The site considered here, on a RING-type E3 ubiquitin transferase from Cuscuta campestris, is a long helical face on which aliphatic and aromatic side chains lie among polar and charged ones. A binder must cover the nonpolar surface while accommodating groups that would otherwise be solvated by water. The starting design is a 79-residue minibinder with two helices at the interface. All structures are computed, and each change in binding is a model's assessment of the predicted interface, not a measurement.

Target sequence: MKEKLVEQAEAYQGLFAKHEGLLKSAKESNEQAKWKIAELAEKAGQTGQLEEENAQLRAEMERERSDRVVHAVAWAAQTREVCCPGTS

Starting binder: SKIDKLREILEEIGETNQELSKIYSEIFKLFQSGLSGKISEEEVQKKFKELEKKRIKSIKKNSKLNKLLNSLIKKIESQ

This is the structural model for those sequences.
């Protein structure tokens, strides 16, 4: 009677060791997945910001289509170009 | 949203891992009780069969959740 329990306890020790290794791997994969999801969320937020900026630029261009200075205003609105002296 | 779905799947994976750890602790306590004579071997085997069923079910659930997570990530990355 006790011999069967001892055999099962020994089998459990082997099963536990295997599971402990799998849990360690799962925790590492979980951390990697957290970083991946954060990356995807950041990209989704950047896309939303770009879409909002595009809508604002289009609204500005529609106001300026009736104005003769559309080109100068449109280029001044660009954020990646530095054209003003005395700015960093 | 798809990002919220990813977070829900990952949370469920974490909960399933916690349940697996609890099942292994219960199996350990069960065998200790049997070896100390607190419960009969027949009762140990009955409860062990129930715990083993839960363990296998949790492992299968975890496999399904990981497949869903990876599939959804690939779908989002392809957009």
């Amino acid at each position: 009677m006790k011999e069967k329990l001892v055999e099962q306890a020994e089998a459990y020790q082997g099963l536990f060791a295997k599971h402990e290794g799998l849990l360690k791997s799962a925790k590492e994969s979980n951390e990697q997945a957290k970083w991946k999801i954060a990356e995807l969320a950041e990209k989704a937020g950047q896309t939303g910001q770009l879409e909002e900026e595009n809508a604002q630029l289009r609204a500005e261009m529609e106001r300026e289509r009736s104005d003769r200075v559309v080109h100068a205003v449109a280029w001044a609105a660009q954020t990646r170009e530095v054209c003003c002296p005395g700015t960093s | 949203s798809k990002i919220d779905k990813l977070r829900e799947i990952l949370e469920e994976i974490g909960e399933t891992n916690q349940e697996l750890s609890k099942i292994y602790s219960e199996i350990f306590k069960l065998f200790q009780s049997g070896l100390s004579g607190k419960i009969s071997e027949e009762e140990v085997q009955k409860k062990f069969k129930e715990l083993e069923k839960k363990r296998i079910k949790s492992i299968k659930k975890n496999s399904k959740l990981n497949k869903l997570l990876n599939s959804l990530i690939k779908k989002i990355e392809s957009q």

Each mutant is made from, and compared with, the best design so far, called the template. Mutations always refer to the binder.

## Mutant 1: N17W

With N17W, the predicted association is strongly favored over that of the starting design. Asn17, in the first helix, touches only target Leu23, whereas tryptophan spreads across His19, Leu22, Leu23 and Ala26. Its broad indole probably buries nonpolar surface that the small amide leaves exposed. Binder Ser21 also gains a hydrogen bond to target His19. This mutant becomes the template.

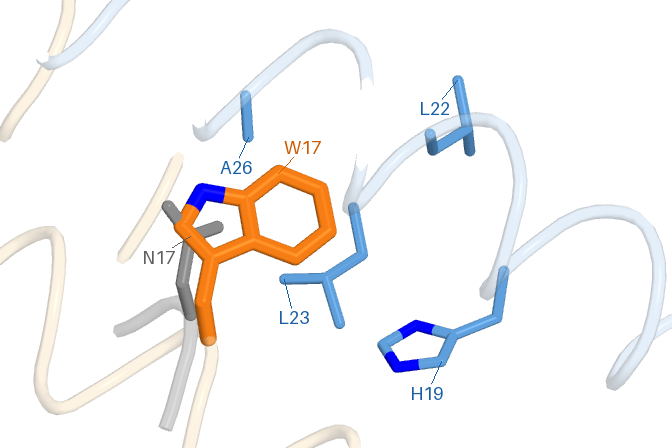
N17W beside target His19, Leu22, Leu23 and Ala26, with the old side chain gray, the new one orange and target residues blue. The close-ups each come from a single predicted structure, whose polar contacts are dashed; the text counts only contacts that most of the models share.

## Mutant 2: Y24Q

With Y24Q in place, the binder is expected to bind less well. Tyr24, further along the first helix, lies against target Tyr12, Leu15, Phe16 and His19. Glutamine hydrogen-bonds to His19 but gives up Tyr12 and Leu15, apparently a poor exchange on this largely hydrophobic patch. The template stands.

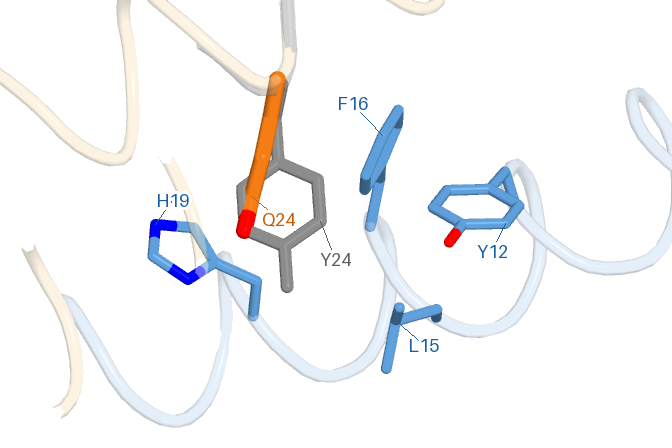
Y24Q with target Tyr12, Leu15, Phe16 and His19.

## Mutant 3: L10N

The L10N mutation compromises predicted affinity and is dropped. Leu10, in the first helix, rests on target Asn30, Ala33 and Lys34. Asparagine forms hydrogen bonds with Asn30 and touches Ile37, but leaves Ala33 and Lys34. The new bonds may not repay the cost of desolvating an amide.

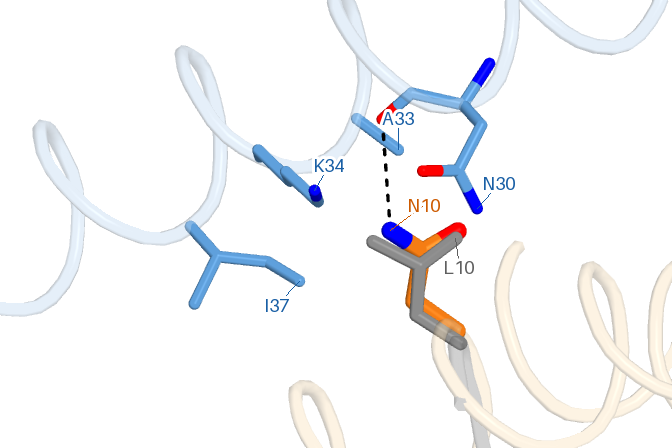
L10N with target Asn30, Ala33, Lys34 and Ile37.

## Mutant 4: W17F

The computed effect of W17F on target engagement is a large reduction. Phenylalanine retains target Leu23 and Ala26 but loses His19 and Leu22. Aromaticity alone thus seems insufficient without the reach of the indole, and Trp17 stays.

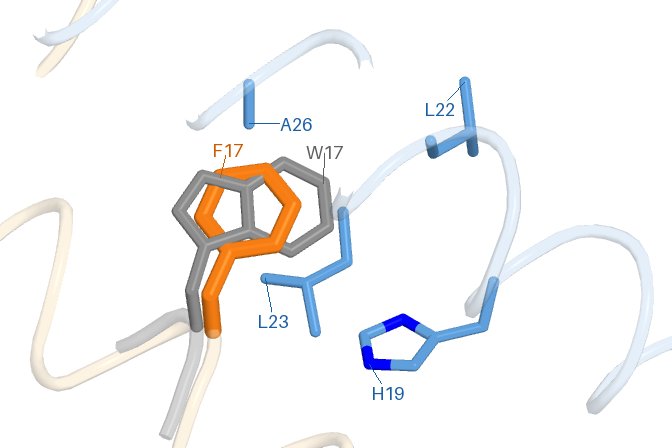
W17F with target His19, Leu22, Leu23 and Ala26.

## Mutant 5: L6E, L10I, L20E

If L6E, L10I and L20E are introduced into the first helix, binding is predicted to weaken sharply. Glu6 still meets target Ile37, Ile10 keeps leucine's partners, and Glu20 moves closer to target His19. A carboxylate against Ile37 may be costly, and binder Ile3 loses target Leu40, but no single cause is isolated. None is retained.

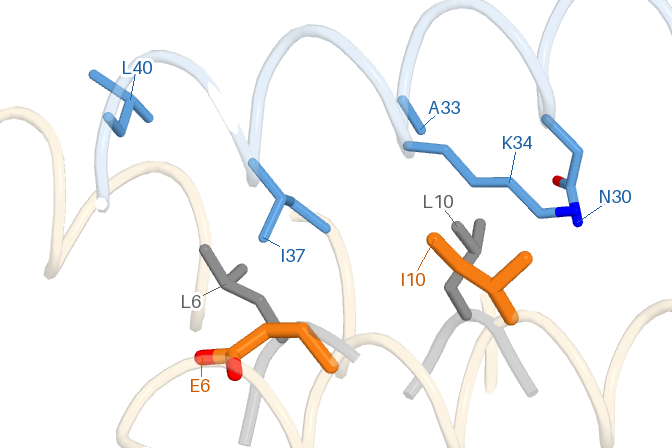
L10I and L6E with target Asn30, Ala33, Lys34, Ile37 and Leu40.

## Mutant 6: L10K, E77I

For the binder carrying L10K and E77I, the modelled association is strongly disfavored. Lys10 trades target Ala33 for Ile37 and brings a positive charge near target Lys34. In the second helix, Ile77 cannot form the salt bridge that Glu77 makes with target Lys36. Either change could be responsible, and both are discarded.

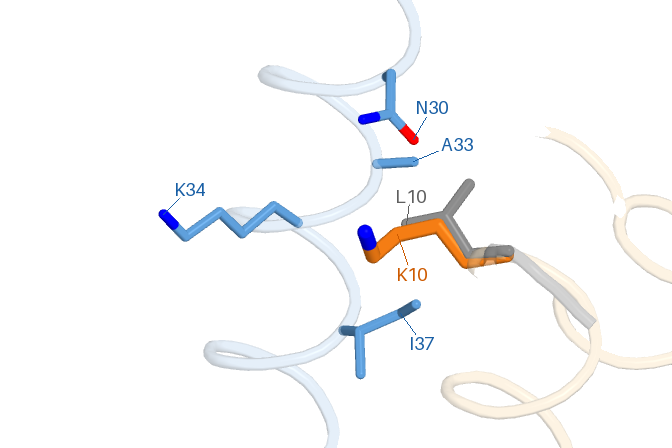
L10K with target Asn30, Ala33, Lys34 and Ile37.

## Mutant 7: S21T, Y24F, F31L

With S21T, Y24F and F31L, the binder is expected to bind better. Thr21 preserves the hydrogen bond to target His19, and Phe24 keeps all of tyrosine's partners without the hydroxyl. The smaller Leu31 holds target Gln8 and Ala9 while releasing Leu5 and Tyr12. Binder Phe28 now settles against target Tyr12, Gln13 and Phe16, suggesting a closer overall fit. The credit cannot be divided, and all three enter the template.

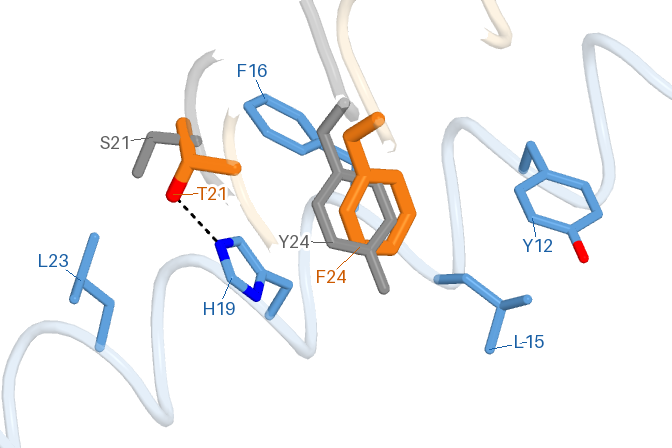
Y24F and S21T with target Tyr12, Leu15, Phe16, His19 and Leu23.

## Mutant 8: L6K, T21Q, F28M

Together, L6K, T21Q and F28M greatly lower predicted affinity. Lys6 places a charged side chain against target Ile37, Gln21 loses the hydrogen bond to target His19, and Met28 keeps target Tyr12 and Gln13 but not Phe16. Their separate costs are unknown, and the template is unchanged.

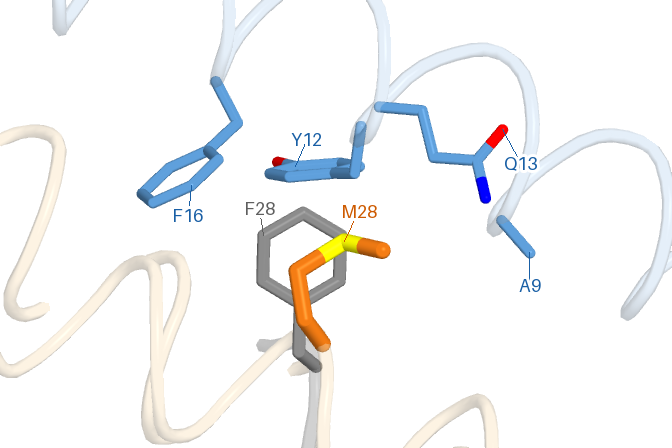
F28M with target Ala9, Tyr12, Gln13 and Phe16.

## Mutant 9: R7S, F28Y, E41L

With R7S, F28Y and E41L, computed engagement falls steeply. The short Ser7 only grazes target Ile37, on which arginine rests, and Tyr28 has no stable partner. Leu41, in the second helix, improves on glutamate's marginal contact with target Met1 and Leu5, but evidently cannot rescue the combination, which is dropped.

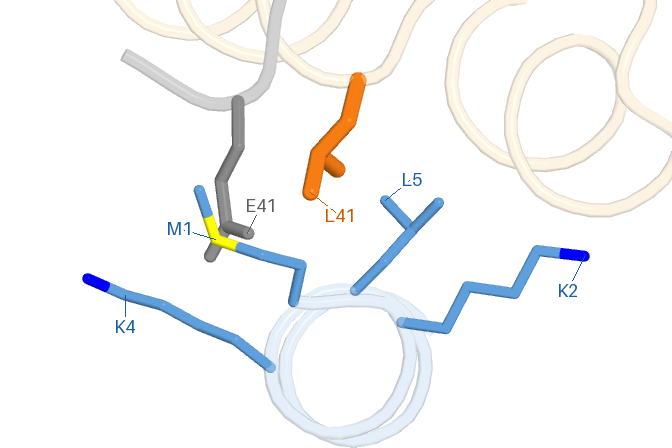
E41L with target Met1, Lys2, Lys4 and Leu5.

## Mutant 10: I76F

If I76F is introduced, predicted binding stays about the same. Ile76, near the end of the second helix, lies against target Leu40, which phenylalanine merely brushes. This peripheral contact appears forgiving, and the template keeps isoleucine.

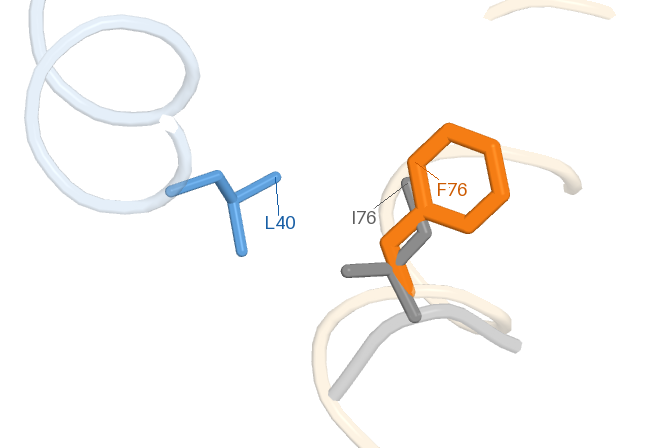
I76F with target Leu40.

## Mutant 11: I27Q, G34A

With I27Q and G34A in the first helix, the predicted association is disfavored. Gln27 still touches target Tyr12, and Ala34 adds packing on target Leu5, but binder Phe28 loses Tyr12 and Phe16. A polar neighbor may suit the tyrosine ring less well than isoleucine, although the mutations are not tested separately. Neither is kept.

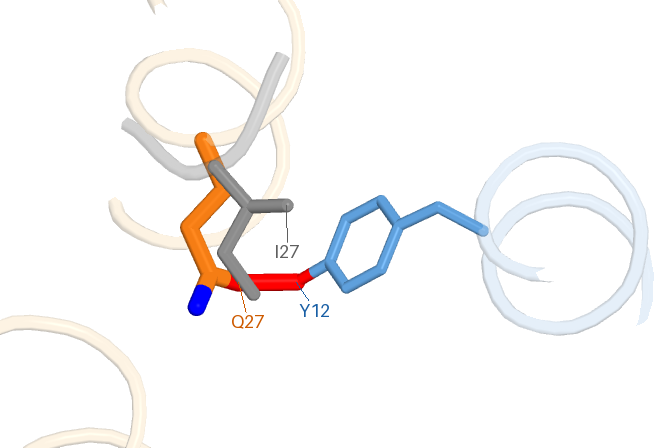
I27Q with target Tyr12.

## Mutant 12: Q45R, R55Q

Carrying Q45R and R55Q in its second helix, the binder is expected to bind worse. Arg45 forfeits glutamine's hydrogen bond to target Gln8, and Gln55 loses arginine's faint contact with target Tyr12 and Leu15. Binder Glu52 also loses its hydrogen bond to Tyr12. These missing polar links plausibly account for the decline, and the template stands.

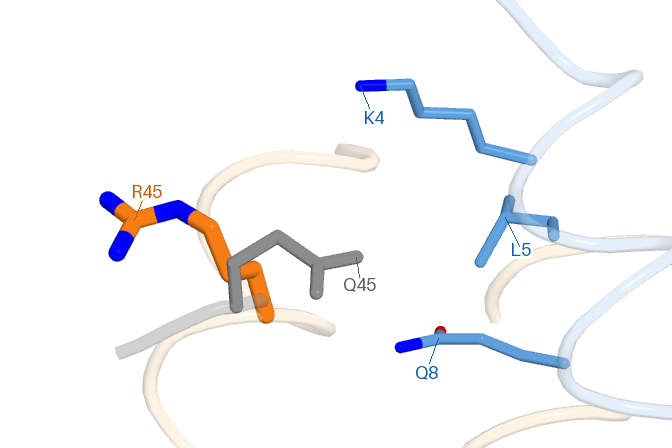
Q45R with target Lys4, Leu5 and Gln8.

## Mutant 13: E77H

The E77H mutation severely compromises predicted affinity and is not adopted. Histidine, mostly uncharged at neutral pH, only skims target Lys36 and Leu40. With no other contact changing, the lost salt bridge to Lys36 is the likely cause, as it may also be in mutant 6.

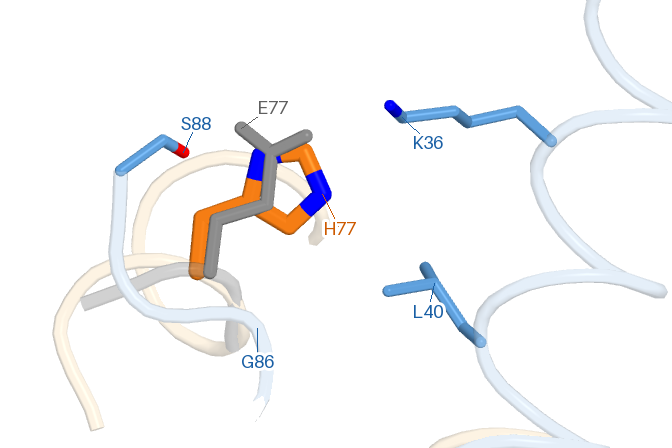
E77H with target Lys36, Leu40, Gly86 and Ser88.

## Mutant 14: F28Q, L35E

The modelled effect of F28Q and L35E is reduced engagement. Gln28 retains only a slight contact with target Phe16. Glu35 loses leucine's packing on target Leu5 and its backbone hydrogen bond to target Lys2. A charge may be unwelcome beside these aliphatic residues, but its share is unresolved. Both are discarded.

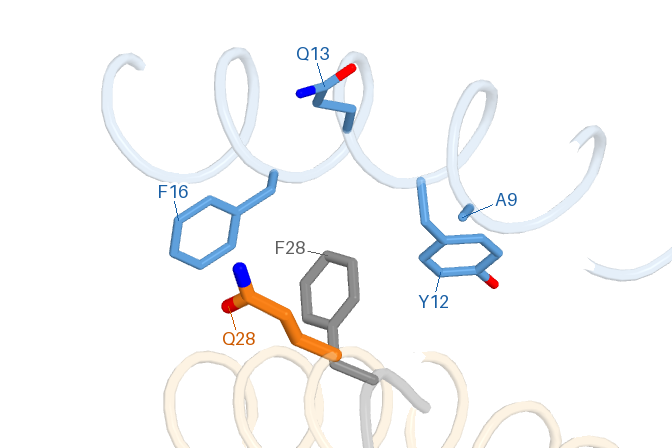
F28Q with target Ala9, Tyr12, Gln13 and Phe16.

## Mutant 15: F48Y

If F48Y is introduced, binding is predicted to weaken. Phe48, in the second helix, lies against target Tyr12, whereas tyrosine leaves that ring and scarcely reaches Gln8. The added hydroxyl is perhaps too bulky or too polar here. The template is retained.

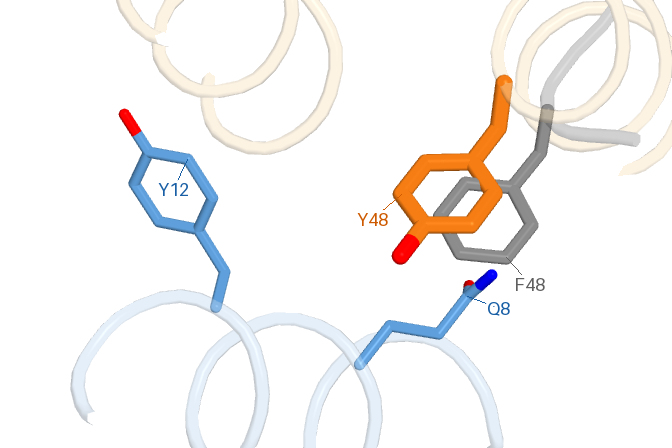
F48Y with target Gln8 and Tyr12.

## Mutant 16: W17N

With W17N, which restores the starting residue, the predicted association is strongly disfavored. Asparagine again reaches only target Leu23, abandoning His19, Leu22 and Ala26. The indole's coverage therefore seems to matter just as it did in the earlier background, and Trp17 remains.

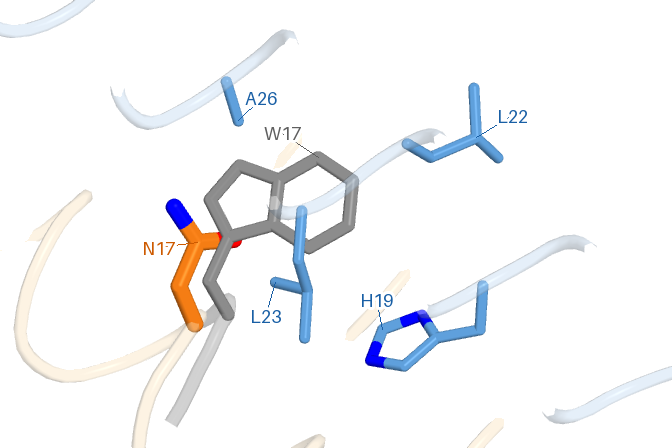
W17N with target His19, Leu22, Leu23 and Ala26.

## Mutant 17: L20I, F48L

With L20I and F48L in place, the binder is expected to bind better. Ile20 packs against target His19, which leucine hardly touches, and Leu48 maintains the contact with target Tyr12. Binder Glu52 gains packing on that tyrosine as Phe24 loses it. The smaller residue at 48 may ease the fit around the ring, though either mutation could supply the gain. Both join the template.

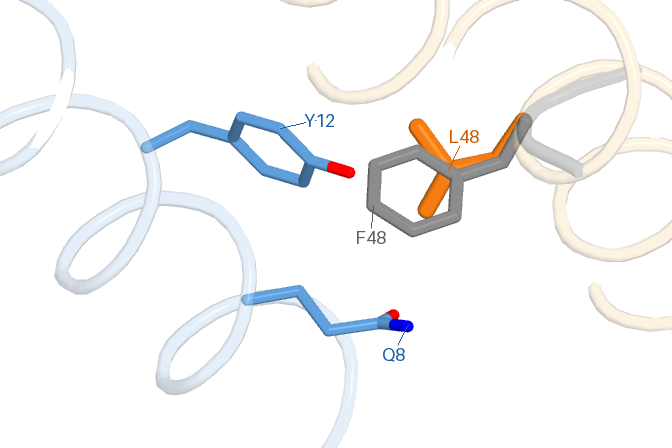
F48L with target Gln8 and Tyr12.

## Mutant 18: R7W, E41M

The combination of R7W and E41M spares predicted affinity. Trp7 keeps target Ile37 and adds Lys34, which binder Leu10 loses, while Met41 settles on target Met1 and Leu5. The extra nonpolar contact brings no net benefit, so neither is carried forward.

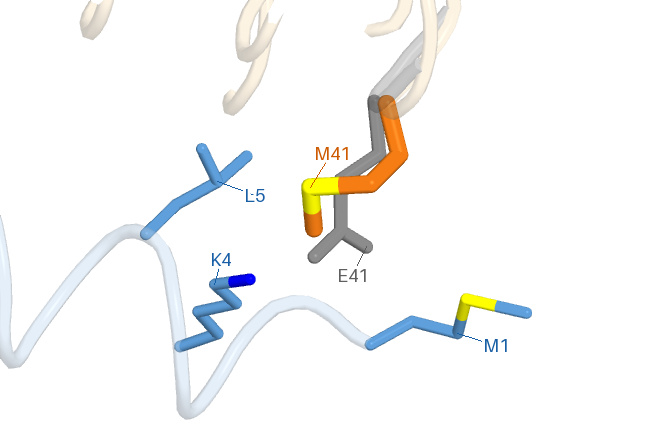
E41M with target Met1, Lys4 and Leu5.

## Mutant 19: F28H

Under F28H, computed engagement is comparable to that of the template, which is kept. Histidine has no stable partner, despite phenylalanine's contacts with target Tyr12, Gln13 and Phe16. New packing of binder Leu35 on target Val6, and of binder Glu41 on target Leu5, may compensate. Lost contacts at position 28 are thus not enough to explain the earlier declines.

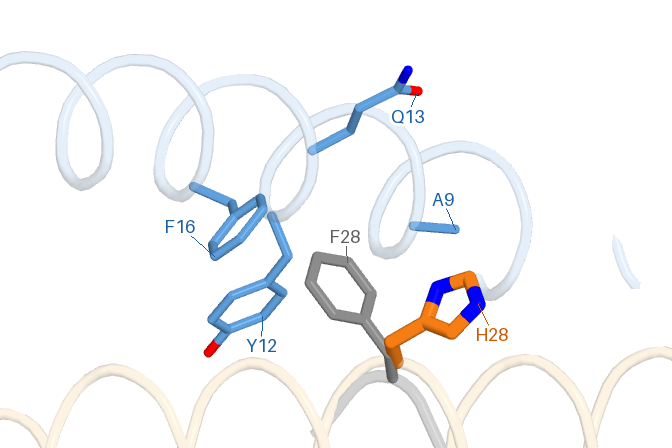
F28H with target Ala9, Tyr12, Gln13 and Phe16.

## What the predictions favor

The best design is mutant 17, which carries N17W, L20I, S21T, Y24F, F31L and F48L. Its interface is confidently modelled, and its predicted binding far exceeds that of the start.

Final binder: SKIDKLREILEEIGETWQEITKIFSEIFKLLQSGLSGKISEEEVQKKLKELEKKRIKSIKKNSKLNKLLNSLIKKIESQ

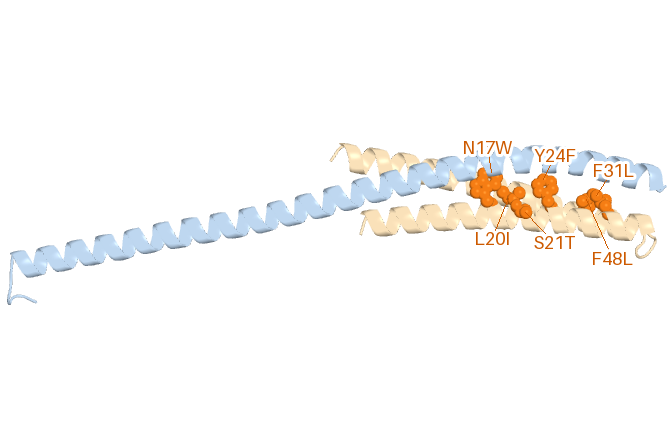
The final complex, with the target pale blue, the binder pale orange and side chains that differ from the start shown as orange spheres.

The predictions most clearly favor tryptophan at binder position 17, spanning target His19, Leu22, Leu23 and Ala26, and glutamate at 77, paired with target Lys36. They also favor leucine at 10, a hydrophobic ring at 24, and a nonpolar side chain such as leucine at 48, against target Tyr12. Evidence from combined mutations supports aliphatic residues at 6, 20, 27, 31 and 35, a small hydroxyl at 21 for target His19, and glutamine at 45 for target Gln8. Positions 28 and 76 each tolerate at least one substitution.

The changes to avoid, on these predictions, are shrinking residue 17, removing the charge at 77, adding a hydroxyl to the ring at 48, and placing amides at 10 or 24, even where they form new hydrogen bonds.